# Antibody variants against a bacterial CSD domain-containing protein

The target is a bacterial CSD domain-containing protein: MKKRHTYDGEVKFFDPIKGFGFIKPNNKMDDLFFHTSAVVGEEVNDGDEVEFEVGQGPNGACAIHVKLIL

The starting antibody Fv, numbered sequentially along each chain, is: VH: QITLKESGPTLVKPTQTLTLTCTVSGFSLTSYTVNWIRQPPGKALEWLGVIFRRGKKKYNAAFMSRLTITKDNSKNQVVLTMNNMDPVDTATYYCARLERLGGSRYLDYWGQGTLVTVSS VL: DIQMTQSPSSLSASVGDRVTITCKASQDIEYDVAWYQQKPGKAPKLLIYITSTRYTGVPDRFSGSGYGTDFTFTISSLQPEDIATYFCQQYYNTPSTFGQGTKLEIK

All structures and outcomes here are computed predictions, and none is a measurement.

## CDR-L3 and the target loop around E42

Light T94E alters a CDR-L3 threonine that hydrogen-bonds to target E42 through both backbone and side chain, and rests against target E42 and L70. In predicted binding, this design falls far below the starting Fv, which is the reference until a design improves on it. No reliable bound structure emerges. The likely cause is repulsion between the new carboxylate and target E42.

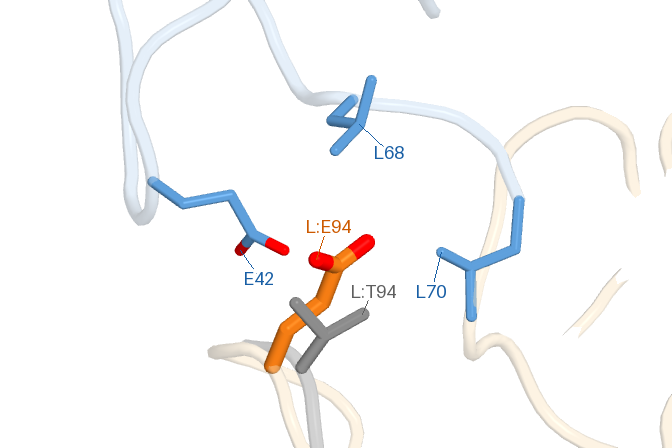
Light T94E is laid onto the earlier pose beside target E42, L68 and L70, with the old side chain gray, the new one orange and target residues blue. Dashes in these pictures mark polar contacts in a single prediction; only those that persist from model to model count as bonds in the text.

Light Y92F/N93R replaces a tyrosine lying against target V40 and G41, and an asparagine that touches target G41 and E42 and bonds to the latter's backbone. With these mutations, the predicted hold on the target tightens. Light F92 still meets target G41, while light R93 bonds to that glycine's backbone and leans on target E42. A positive charge plausibly suits this acidic loop, though neither mutation is tested alone. Both enter the reference.

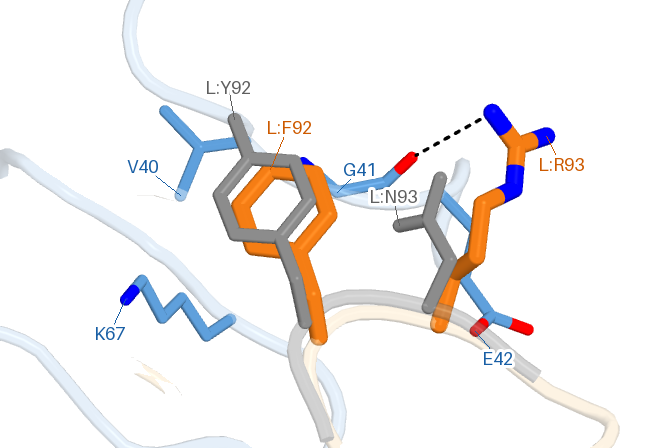
Light Y92F/N93R is shown with target V40, G41, E42 and K67.

Heavy S104N/light T94Q changes a CDR-H3 serine that grazes target E51, along with the threonine bonded to target E42. The computed strength of binding stays about level, and the reference stands. Heavy N104 remains peripheral, and light Q94 keeps the backbone bond but loses the side-chain one. Glutamine resembles glutamate without the charge, which supports an electrostatic explanation for light T94E.

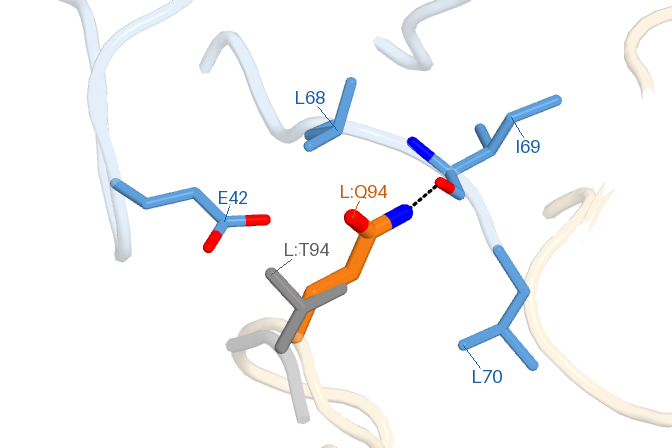
Light T94Q is shown with target E42, L68, I69 and L70.

## The heavy chain and the target's strands

Heavy R54K, in CDR-H2, replaces an arginine that forms salt bridges with target E10 and E49 and a hydrogen bond with target N26. The predicted effect on binding is an improvement, and the mutation joins the reference. Of those partners, lysine keeps only target E10, while heavy R53 takes over the bond to target N26. The slimmer cation may let its neighbors settle more favorably.

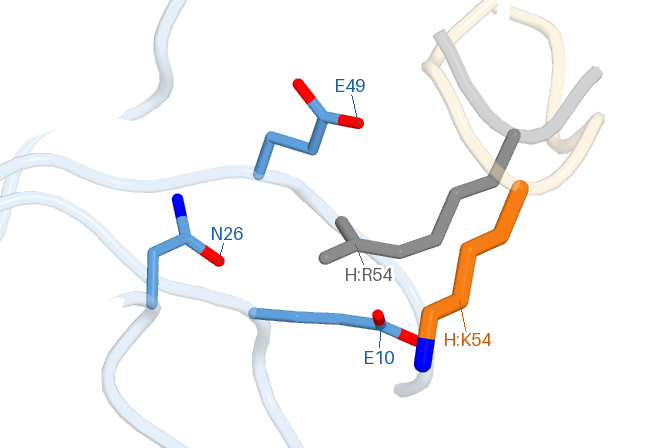
Heavy R54K is shown with target E10, N26 and E49.

Heavy V50Y/L98D changes a CDR-H2 valine at the fringe of target L70 and a CDR-H3 leucine nestled against target I69 and L70. According to the prediction, this design binds far worse than the reference. It has no dependable pose. Burying aspartate against hydrophobic side chains is probably costly, and the bulky tyrosine may also crowd the site.

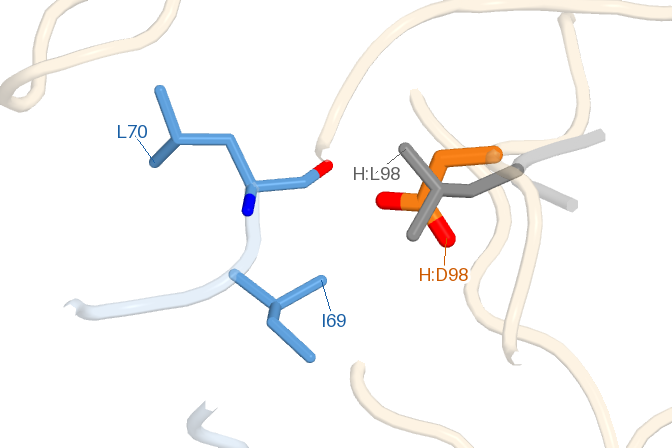
Heavy L98D is laid onto the earlier pose beside target I69 and L70.

## The target surface from V40 to D48

Heavy K56N/light F92L replaces a CDR-H2 lysine that pairs with target D48, touches target G47 and bonds to the backbone of target D46, plus the phenylalanine over target V40 and G41. Predicted binding is roughly preserved, so the reference stays. Heavy N56 bonds to the backbones of target D46 and G47, perhaps offsetting the lost salt bridge. Light L92 keeps both contacts and adds target K67.

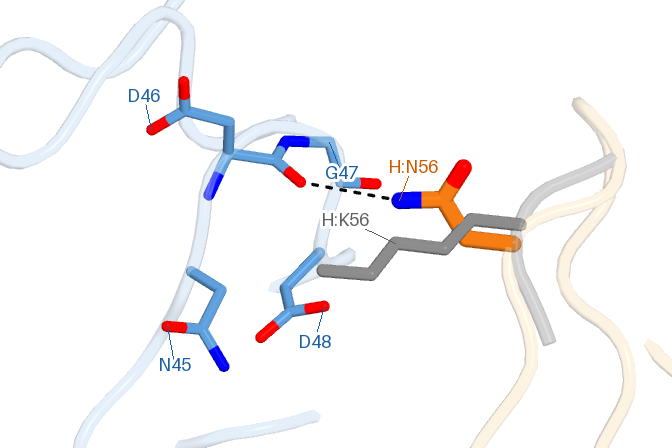
Heavy K56N is shown with target N45, D46, G47 and D48.

Light F92L/R93K combines the same mutation over target V40 and G41 with replacement of the arginine that engages target G41 and E42. This design about matches the reference in predicted binding and is not adopted. Light L92 again reaches target K67, and light K93 touches target G41 without the hydrogen bond. Another hydrophobic residue followed by another cation apparently serves about as well.

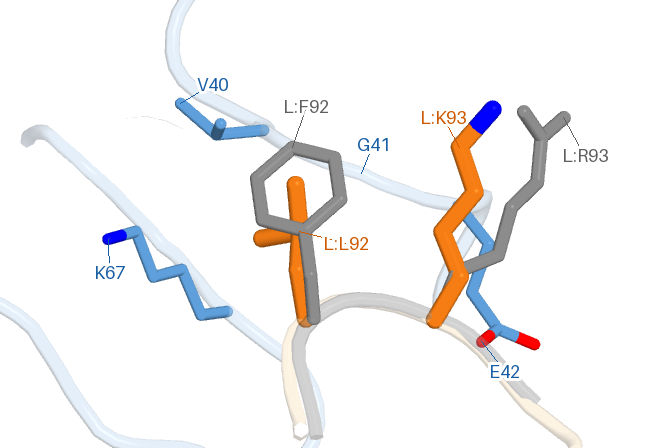
Light F92L/R93K is shown with target V40, G41, E42 and K67.

## Target K67 and its surroundings

Light D32P/T94H changes a CDR-L1 aspartate paired with target K67 and the threonine bonded to target E42. The modelled hold loosens greatly, leaving no trustworthy pose. Proline cannot make the salt bridge and may distort the loop, while histidine may fit poorly in place of threonine. Either could be responsible.

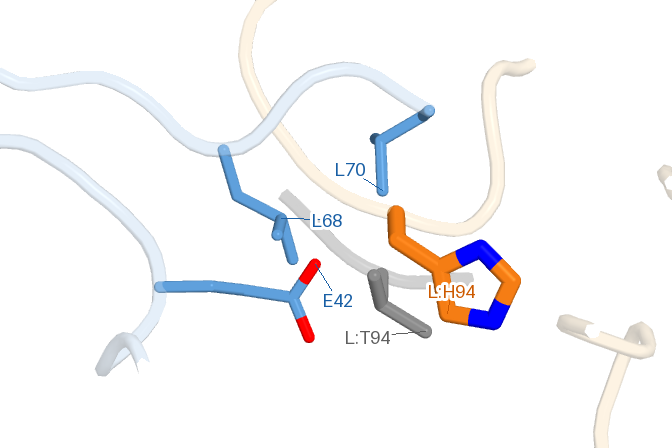
Light T94H is shown with target E42, L68 and L70.

Light E30D/D32E exchanges two CDR-L1 acids that both pair with target K67, the first also bonding to target H65. The predicted strength of binding shrinks sharply, and the complex cannot be placed with confidence. Since both charges remain, the reach of one or both carboxylates probably matters.

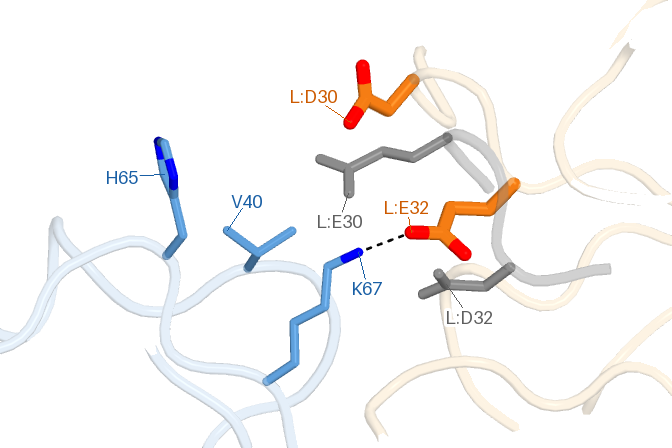
Light E30D/D32E is shown with target V40, H65 and K67.

Heavy T33N/light F92S alters a CDR-H1 threonine that brushes target E49 and the phenylalanine covering target V40 and G41. Judged against the reference, the computed effect on binding is a large reduction. No convincing pose remains. Serine may be too small and polar for a site that accepts leucine, although heavy N33 could contribute too.

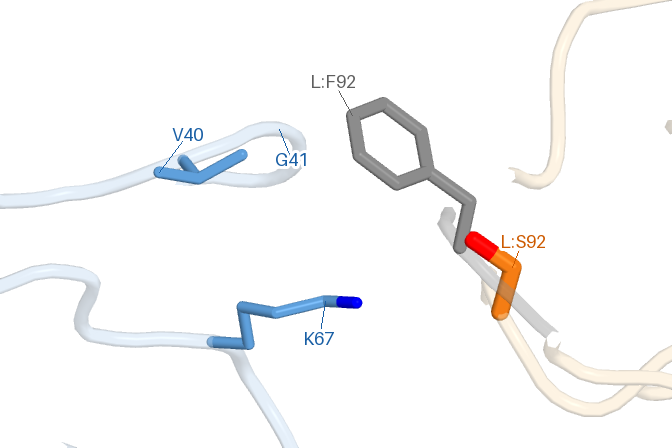
Light F92S is shown with target V40, G41 and K67.

## Charged contacts across the target's strands

Heavy K58I replaces a CDR-H2 lysine that pairs with target D48 and lies along target L68. This design is predicted to bind worse than the reference. The pose shifts, and isoleucine only skims target E42, L68 and L70. Heavy R105 gains a salt bridge with target E42, but the rearrangement apparently cannot make up for the missing lysine.

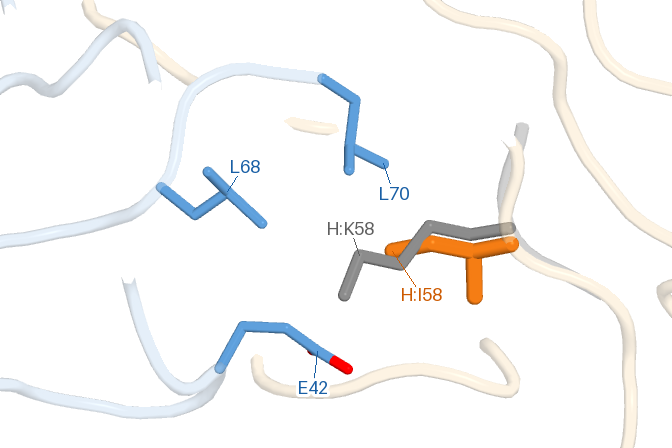
Heavy K58I is shown near target E42, L68 and L70, with the old binder laid onto the new pose.

Heavy K56D/R105S changes the lysine paired with target D48 and a CDR-H3 arginine that, on the target, pairs with E51, touches K67 and I69, and bonds to the L68 backbone. Predicted binding is impaired. Heavy D56 retains only its contact with target G47, and heavy S105 scarcely reaches target I69. Losing two salt bridges while adding an acid to face an acidic surface is the likely cost.

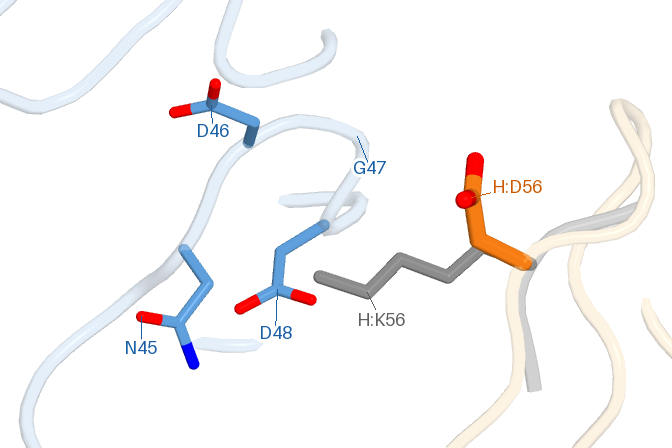
Heavy K56D is shown with target N45, D46, G47 and D48.

Heavy G102E/light E30G replaces a CDR-H3 glycine that grazes target T6 and the glutamate engaging target H65 and K67. In the prediction, this design underperforms the reference. Heavy E102 makes only glancing contact with target T6 and E51, and light G30 has no consistent partner. The lost CDR-L1 bonds may explain this, as may the new acid near target E51.

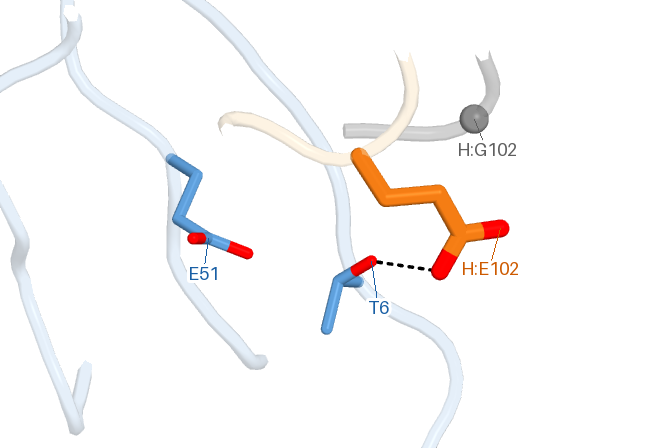
Heavy G102E is shown near target T6 and E51, with the old binder laid onto the new pose.

Heavy R53K changes a CDR-H2 arginine that bonds to target N26 and meets target E49 through packing, a backbone hydrogen bond and a salt bridge. The predicted hold loosens. Lysine keeps the packing and backbone bond but loses both side-chain bonds. Unlike heavy position 54, this site seems to need arginine's longer reach and forked guanidinium group.

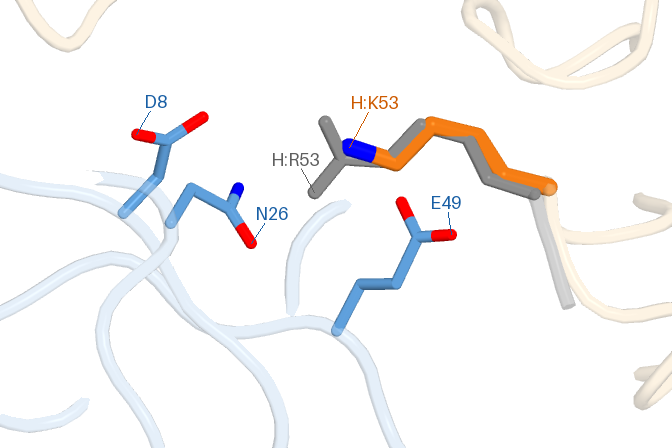
Heavy R53K is shown with target D8, N26 and E49.

## Around target L70

Heavy F52M/R100H replaces a CDR-H2 phenylalanine resting on target D48 and E49, and a CDR-H3 arginine that pairs with target D8 and E49 and touches target I69. The predicted strength of binding grows, and this design becomes the reference. In a shifted pose, heavy M52 lies against target L68 and L70, heavy H100 keeps the contact with target I69, and heavy T33 bonds to the backbone of target L70. Better hydrophobic packing may outweigh the lost salt bridges, but the two mutations' shares are unknown.

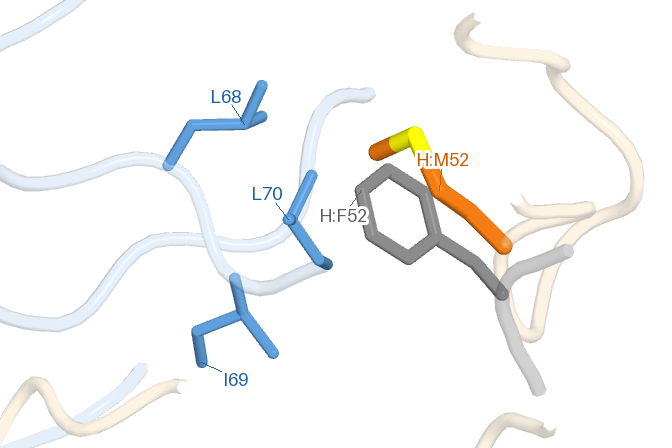
Heavy F52M is shown near target L68, I69 and L70, with the old binder laid onto the new pose.

Light R93Q/T94S changes the arginine on target G41 and E42 and the threonine touching target E42 and L70. Against the reference, the predicted effect on binding is a reduction. Both positions still make hydrogen bonds, but neither packs against target E42, and light S94 misses target L70. The absent positive charge, threonine's absent methyl group, or both may account for the decline.

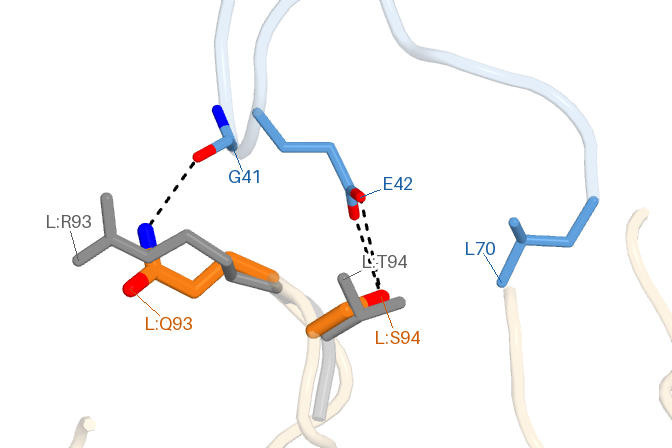
Light R93Q/T94S is shown with target G41, E42 and L70.

## The whole interface

The best design carries heavy F52M/R54K/R100H and light Y92F/N93R. It is predicted to bind far better than the start, with a confidently modelled interface.

Its sequence is: VH: QITLKESGPTLVKPTQTLTLTCTVSGFSLTSYTVNWIRQPPGKALEWLGVIMRKGKKKYNAAFMSRLTITKDNSKNQVVLTMNNMDPVDTATYYCARLEHLGGSRYLDYWGQGTLVTVSS VL: DIQMTQSPSSLSASVGDRVTITCKASQDIEYDVAWYQQKPGKAPKLLIYITSTRYTGVPDRFSGSGYGTDFTFTISSLQPEDIATYFCQQYFRTPSTFGQGTKLEIK

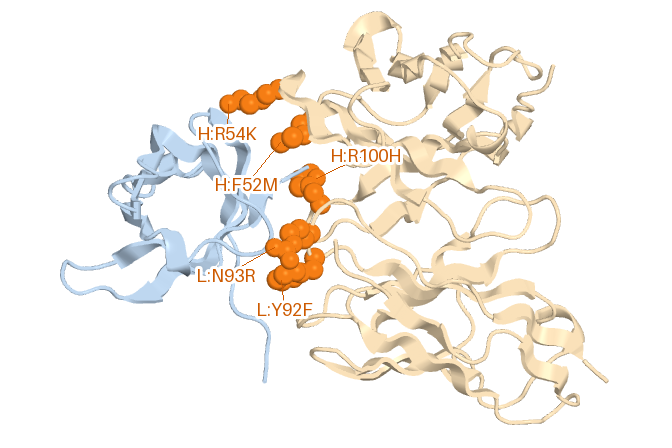
The final complex shows the target in pale blue and the binder in pale orange, with side chains that differ from the start as orange spheres.

The predictions favor hydrophobic contact with target L68, I69 and L70, supplied by heavy M52 and L98 and supported by heavy T33, heavy H100 and light T94. Around this patch they favor cations facing the target's acids: heavy R53 at E49, heavy K54 at E10, heavy K56 at D48, and heavy R105 and light R93 at E42, with lysine retained at heavy 58. Heavy 53 prefers arginine and heavy 54 lysine, while heavy 56 appears to tolerate asparagine.

On the light chain, the predictions favor E30 and D32 facing target H65 and K67, phenylalanine or leucine at 92 over target V40 and G41, and threonine at 94, where glutamine seems acceptable. They disfavor glutamate at light 94. Paired mutations also suggest avoiding acids at heavy 56 and 98, serine at light 92 or heavy 105, and changes to the length of the two CDR-L1 acids, even when their charge is kept.